# Mutating a nanobody against ribosomal protein bS20

The nanobody covered a helical surface of bS20, a protein of the bacterial small ribosomal subunit, where lysines and arginines surround patches of hydrophobic side chains.

Target sequence: MAEEYMAHSKQALKRHRQSLKRRAHNRVIKSEIKTAVRKYRETVIKGEDAAKQLPTIDSRLDRAAKNGVIPRGRANRIKGRLRKFATAAGKTKTA

Starting nanobody: QVQLVESGGGLAKPGGSLRLSCVATGTISRIIEYGWYRQAPGKDRELVAEIGVNGYTNYADSVKGRFTISRDDAKNAVYLQMSDLKSEDTAVYYCNIEPLDSVPLDDGEDRYWGQGTRVTVSS

A model of the two together, with the target as the first chain:
Amino acid sequence: MAEEYMAHSKQALKRHRQSLKRRAHNRVIKSEIKTAVRKYRETVIKGEDAAKQLPTIDSRLDRAAKNGVIPRGRANRIKGRLRKFATAAGKTKTA
Amino acid sequence: QVQLVESGGGLAKPGGSLRLSCVATGTISRIIEYGWYRQAPGKDRELVAEIGVNGYTNYADSVKGRFTISRDDAKNAVYLQMSDLKSEDTAVYYCNIEPLDSVPLDDGEDRYWGQGTRVTVSS
């Protein structure tokens, strides 16, 4: 009984540590995406060409989807949203 | 920690006017988009109007020519001037913002919503 109980507790601790590691890794990935998207949007708002930033952002979103950090449909929607944002900013230029 | 404070709803007669206001307060990055949405009883929430950082606007077909959205970046405020009101405009109206650093990576992270303001148009 004591040995079985301790083994159960060690398994729970291992699962807990692995869960924390996965959550921390996913947080870093999401933070990197948020930073890149912010930079992209700031470039668009300034009226500058942001198109060369898109391959890096697309790659980060695709990798996040491949690794299960975000759903693939969500990654695709974000890509589309970024392009729509730049197009809309370029079409409405009245002060 | 962001709060949206809505005002200007109420009772109006057909053909009348109301002006909705929404002010965002708290620690927020630059707002890139404001929107007004509405939800009538028994219907899904629908877009009414949106206005972007460069003045881009978009209106639902049902309100085009009658409603005007505007923003005041100094106040972090958005407005909806509603004219020629009709009974089908009766709904709860919600304002919504999208800050510069908002990316919808998880459910519920993408937009901030107000509590809504009721507009009733009846004879």
């Amino acid at each position: 009984m004591a040995e079985e109980y301790m083994a159960h507790s060690k398994q729970a601790l291992k699962r807990h540590r692995q869960s924390l590691k996965r959550r921390a890794h996913n947080r870093v990935i999401k933070s990197e995406i948020k930073t890149a998207v912010r930079k992209y949007r700031e470039t668009v708002i300034k009226g500058e060409d942001a198109a060369k930033q898109l391959p890096t952002i697309d790659s980060r979103l695709d990798r996040a989807a491949k690794n299960g950090v975000i759903p693939r449909g969500r990654a695709n929607r974000i890509k589309g949203r970024l392009r729509k944002f730049a197009t809309a900013a370029g079409k409405t230029k009245t002060a | 920690q962001v709060q949206l404070v809505e005002s200007g709803g109420g009772l109006a007669k057909p053909g009348g006017s109301l002006r909705l206001s929404c002010v965002a307060t708290g620690t927020i990055s630059r707002i890139i988009e404001y929107g007004w949405y509405r939800q009538a009883p028994g219907k899904d929430r629908e877009l009414v109007a949106e206005i972007g950082v460069n003045g881009y606007t978009n209106y639902a077909d049902s309100v085009k020519g009658r409603f005007t959205i505007s923003r005041d970046d100094a106040k972090n405020a958005v407005y909806l001037q509603m004219s020629d009101l009709k009974s089908e405009d009766t709904a709860v109206y919600y304002c919504n913002i999208e800050p510069l650093d908002s990316v919808p990576l998880d459910d519920g992270e993408d937009r901030y919503w107000g509590q809504g303001t009721r507009v009733t148009v009846s004879s």

Numbering is sequential along each chain rather than by an antibody scheme. All structures and binding effects here are model predictions, and experiments might show otherwise. Each variant was compared with the reference, the best design up to that point.

## 1. E98→W and D106→Q

These CDR3 mutations were expected to reduce affinity. E98 had formed salt bridges with target R41 and R81, and D106 with target K30. The variant could not be placed reliably, plausibly because it gave up acids facing a basic surface, though either mutation could have been responsible.

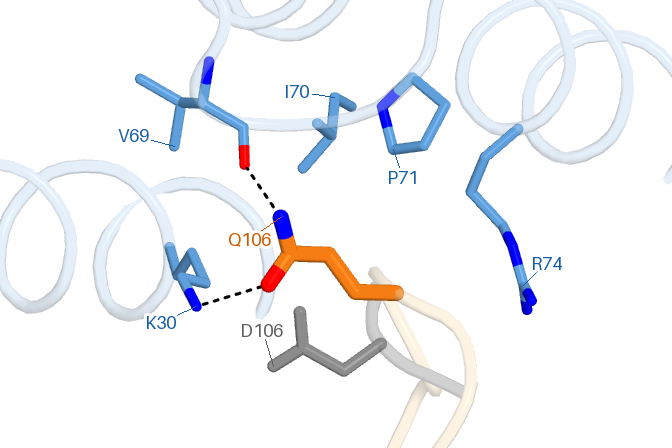
D106→Q near target K30 and R74, with the old side chain gray, the new one orange and target residues blue. In every panel, a dashed line is a polar contact in that particular model; the text follows the consensus of the predictions, so the two can differ.

## 2. P99→A and L105→I

This CDR3 pair was expected to neither help nor hurt. Position 99 only grazed target R41 with either residue. Isoleucine kept the leucine's contacts with target K30, I33 and K34 but lost I70, while binder D110 gained a salt bridge to target R81.

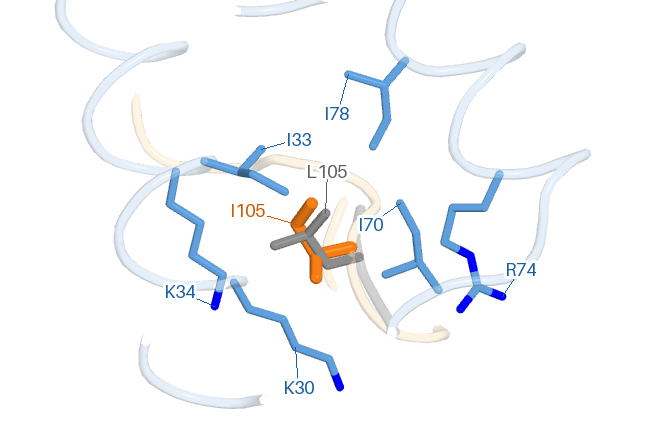
L105→I beside target K30, I33, K34 and I70.

## 3. L100→M and D107→S

Predicted affinity hardly moved with these CDR3 mutations. Methionine preserved the backbone hydrogen bond to target R41 and the packing against R41 and E42, and also reached I45. Serine gave up the salt bridge to target R74, so a gain and a loss may have cancelled.

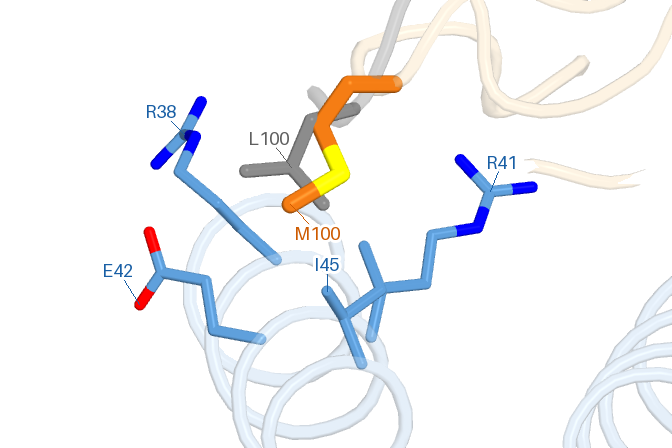
L100→M among target R38, R41, E42 and I45.

## 4. L100→Y and L105→I

The combination was computed to be unfavorable, and no dependable binding mode emerged. Since I105 had been tolerated in variant 2, suspicion fell on the tyrosine, whose ring may have been too bulky beside target R41 and E42.

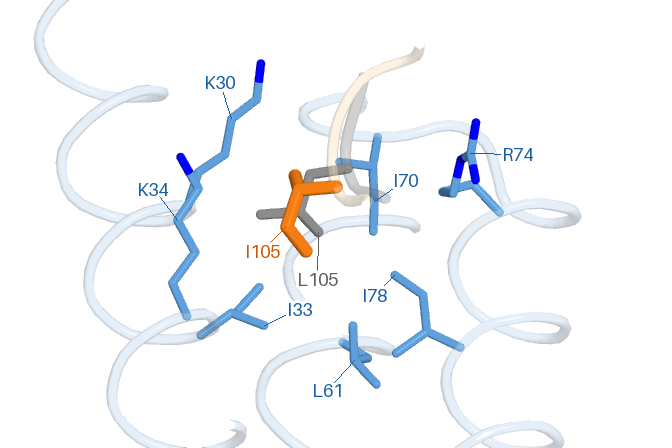
L105→I with target I33, K34, L61 and I70.

## 5. I32→P and L100→T

Together these were expected to hurt, and the binder's placement became uncertain. I32 in CDR1 had rested against target R41 and F85, and L100 against R41 and E42. Proline constrains the backbone and threonine offers less nonpolar surface, so either could have disturbed this region.

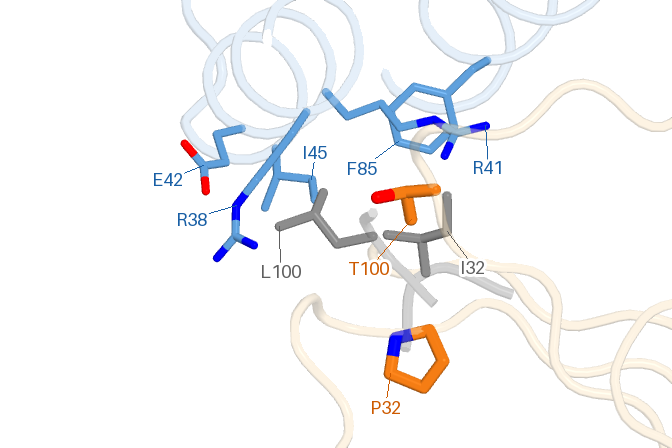
L100→T and I32→P, laid onto the earlier design's pose, near target R41, E42 and F85.

## 6. Y56→W and D107→R

These mutations were computed to be roughly neutral. In CDR2, tryptophan lay against target A88 as tyrosine had. Arginine at 107 lost the salt bridge to target R74, suggesting, as in variant 3, that this charge pair was dispensable.

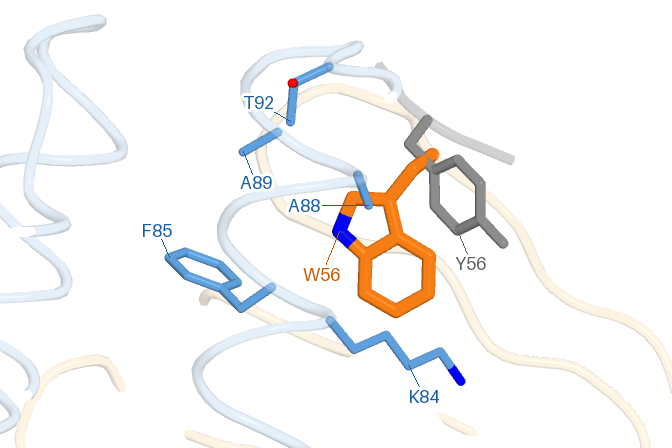
Y56→W near target F85, A88 and T92.

## 7. N54→R and Y56→G

This CDR2 pair was expected to leave affinity about the same. Arginine retained the asparagine's contacts with target A89 and added hydrogen bonds to the backbone of V44 and I45, while binder D110 paired with target R81. Perhaps offsetting that, glycine lost target A88 and binder V53 lost target F85.

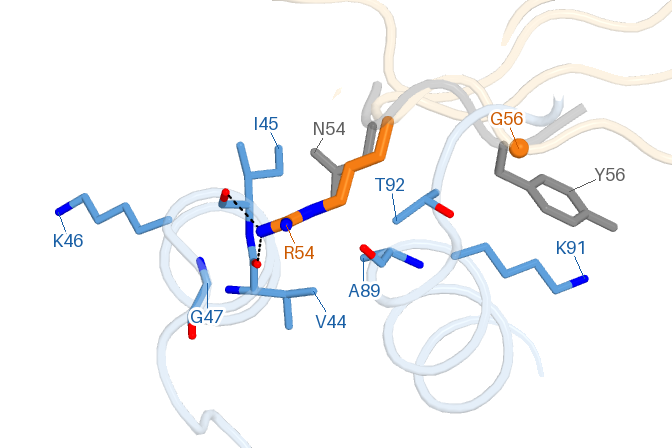
N54→R and Y56→G near target V44, I45, A89 and T92.

## 8. V53→M and E98→Y

The prediction here was unfavorable, with no trustworthy pose. V53 in CDR2 had sat against target I45 and F85, where methionine might not fit. As in variant 1, an aromatic also replaced E98 and its bridges to target R41 and R81, hinting that this acid mattered.

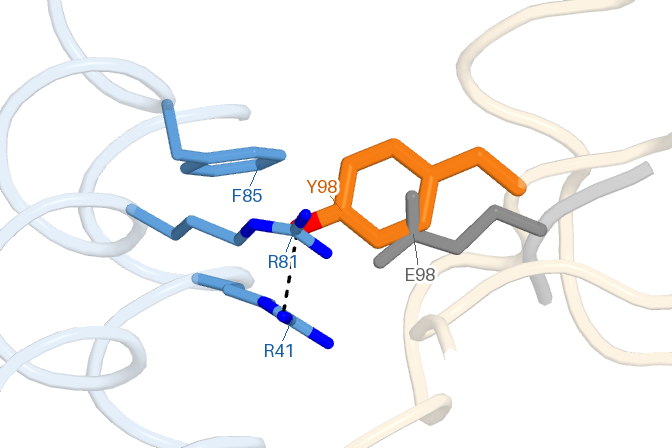
E98→Y beside target R41, R81 and F85.

## 9. D101→N and S102→G

No real change in affinity was expected from these CDR3 mutations. Asparagine still leaned on target R38, and glycine kept the hydrogen bond to target R41, which uses the binder's backbone and so needs no serine hydroxyl. Binder Y56 also picked up target K91.

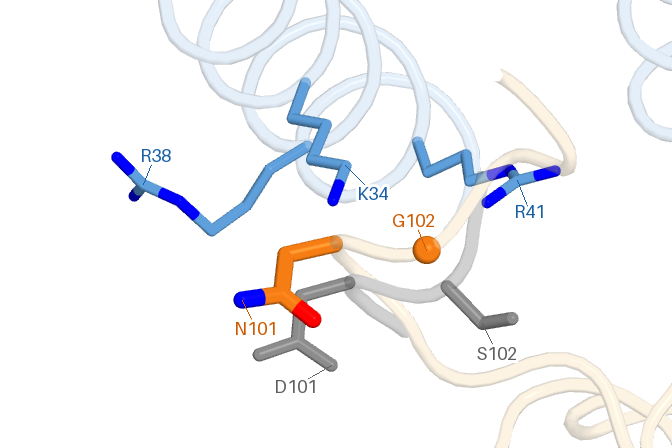
D101→N and S102→G near target K34, R38 and R41.

## 10. L100→I and L105→F

This pair was expected to enhance affinity greatly, and it became the reference. Both residues kept their predecessors' partners: target R41 and E42 for I100, and target K30, I33, K34 and I70 for F105. Elsewhere, binder V103 gained target I33, and D110 bridged to target R81, although D106 lost its bridge to target K30.

The phenyl ring may have better filled the patch formed by the isoleucines and the nonpolar lysine stems, but neither mutation was tested alone.

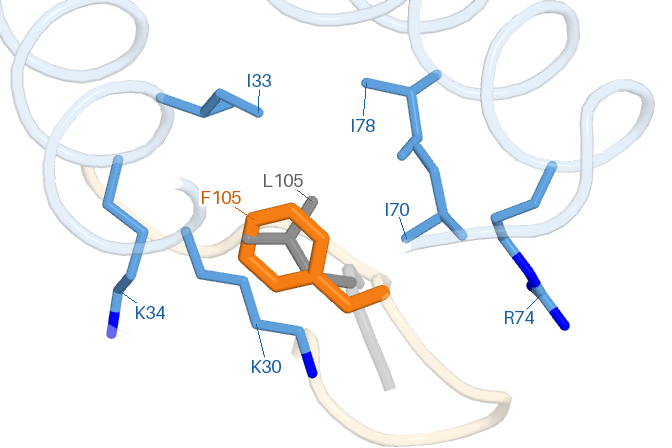
L105→F among target K30, I33, K34 and I70.

## 11. Y56→R and F105→Y

Affinity was expected to fall with these mutations. Arginine hydrogen-bonded to the backbone of target A88, where Y56 had by then only brushed K93. However, Y105 held none of the phenylalanine's contacts steadily, binder N54 lost target A89, and D107 lost target R74. A hydroxyl may have been unwelcome in the nonpolar patch.

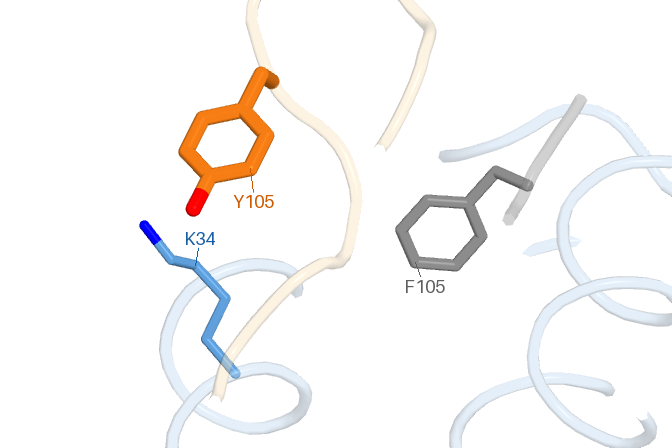
F105→Y near target K34, with the old binder laid onto the new pose.

## 12. S102→E and D107→Y

These were computed to be strongly unfavorable. Glutamate kept the backbone bond to target R41 but formed no salt bridge, and tyrosine merely rested on target R74 where aspartate had paired with it. Binder P104 traded target I78 for a backbone bond to R74, V103 lost target I33, and N54 lost its bond to target A89. The larger side chains may have shifted CDR3.

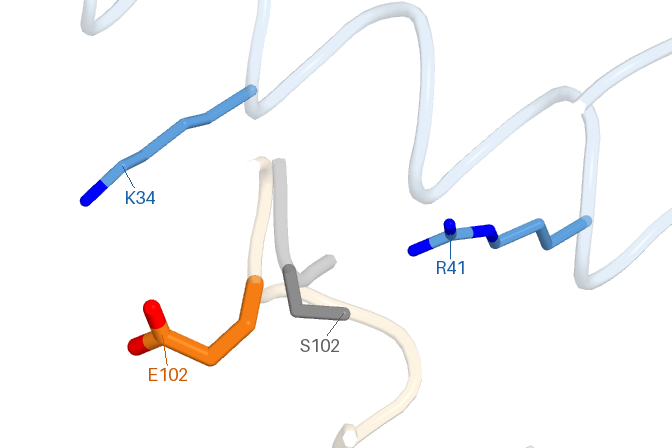
S102→E beside target K34 and R41.

## 13. I100→N and D106→S

The swaps were expected to hurt. Asparagine kept the backbone bond to target R41, touched R38 and hydrogen-bonded to E42, but lost the isoleucine's packing on R41. Position 106 stayed marginal. New polar links, including binder R30 to target E42, apparently did not make up for the lost nonpolar contact.

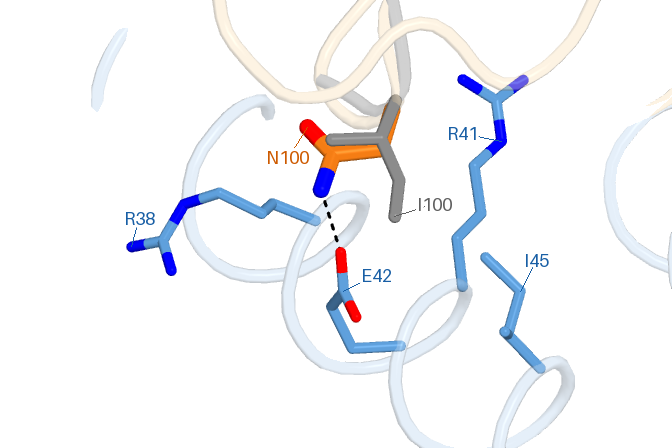
I100→N among target R38, R41 and E42.

## 14. N54→H and S102→A

Computed to be favorable, these mutations were carried into a new reference. Histidine exchanged the asparagine's contacts with target A89 for packing and hydrogen bonds with target I45 and T92. Alanine retained the backbone bond to target R41. The contact changes pointed to histidine linking neighboring helices, though alanine may also have contributed.

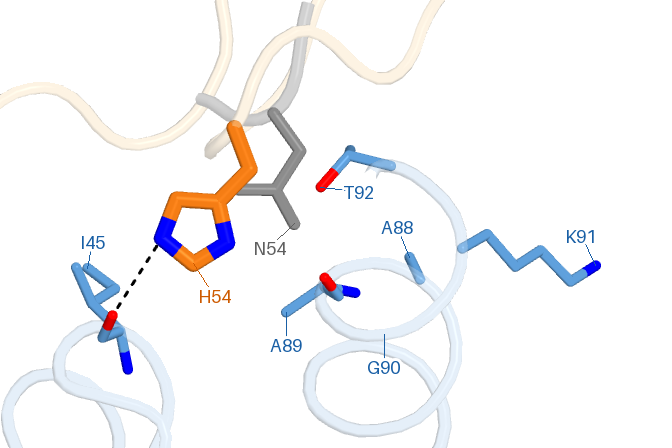
N54→H near target I45, A89 and T92.

## 15. I100→L and D110→E

Although conservative, this CDR3 pair was expected to reduce affinity sharply. Leucine kept the isoleucine's contacts with target R38, R41 and E42, but the longer glutamate lost the salt bridge to target R81. Binder H54 also lost its packing against target T92, and V103 against target I33. Side-chain shape seemed important, at one position or both.

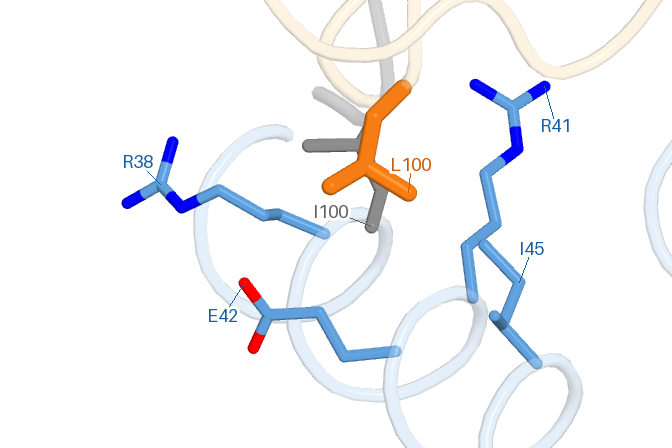
I100→L beside target R38, R41 and E42.

## 16. I32→E and F105→W

The computed effect was highly unfavorable, and the complex could not be modelled with confidence. Glutamate put a charge where I32 had met target F85 and R41, and tryptophan may have outgrown the patch around target I33 and I70.

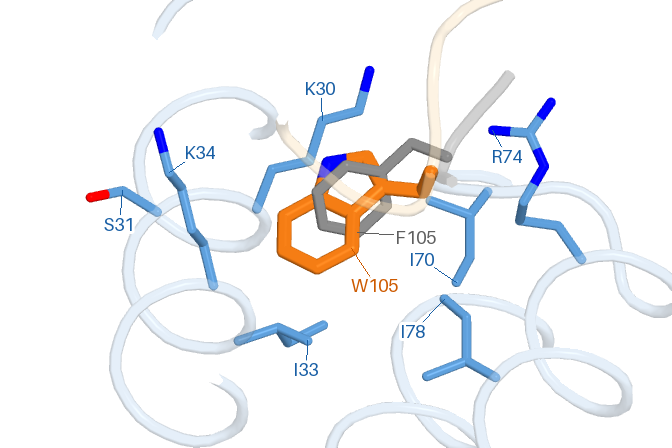
F105→W near target K30, I33, K34 and I70.

## 17. E33→K and E109→D

Little effect on affinity was expected, so the reference stood. Binder E33 in CDR1 had initially paired with target R81, but by this stage neither it nor E109 in CDR3 held a lasting contact, and their replacements made none. Binder H54 lost its packing against target T92 without evident cost.

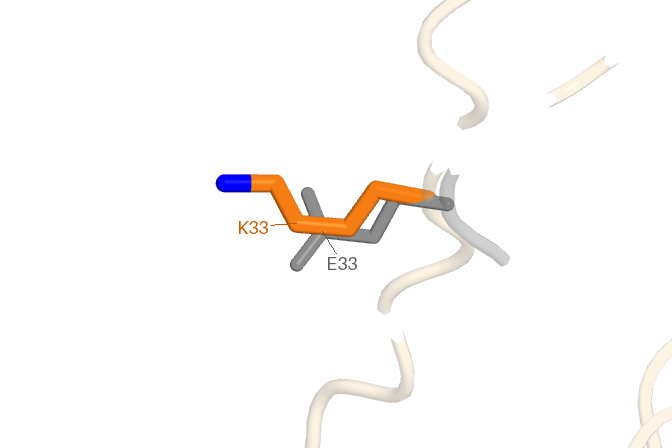
E33→K, with no target residue close enough to be drawn.

## What bS20 wants from a binder

The best design was variant 14, carrying N54→H, L100→I, S102→A and L105→F. It was predicted to bind far better than the start, with moderate confidence in its interface.

Final nanobody: QVQLVESGGGLAKPGGSLRLSCVATGTISRIIEYGWYRQAPGKDRELVAEIGVHGYTNYADSVKGRFTISRDDAKNAVYLQMSDLKSEDTAVYYCNIEPIDAVPFDDGEDRYWGQGTRVTVSS

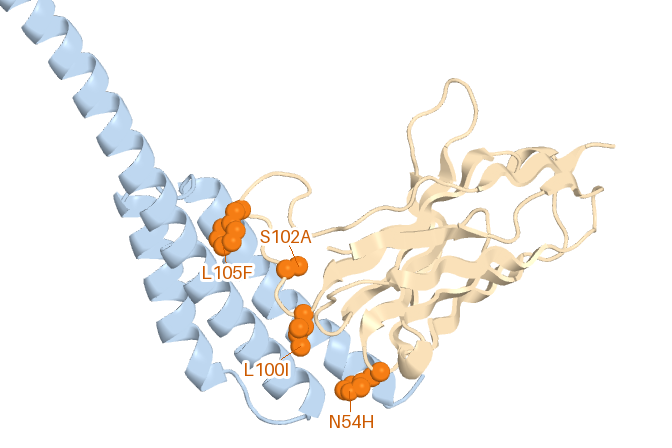
The final complex, with the target pale blue, the binder pale orange and side chains that differ from the start as orange spheres.

The predictions favored well-fitted nonpolar side chains in CDR3: phenylalanine at 105 against target K30, I33, K34 and I70, and isoleucine at 100 along target R38, R41 and E42. Between them, V103 and P104 covered target I78, and a small residue at 102 sufficed for the backbone bond to R41. Binder I32 and V53 covered target F85, with H54 reaching target I45 and T92.

The favored acids were E98, facing target R41, and D110, facing R81. Positions 56, 101 and 107 appeared more forgiving.

The modelled results argued against aromatics at 98, tyrosine or polar residues at 100, tyrosine or tryptophan at 105, proline or glutamate at 32, and glutamate at 102 or 110. Because mutations always came in pairs, each of these preferences remains an inference.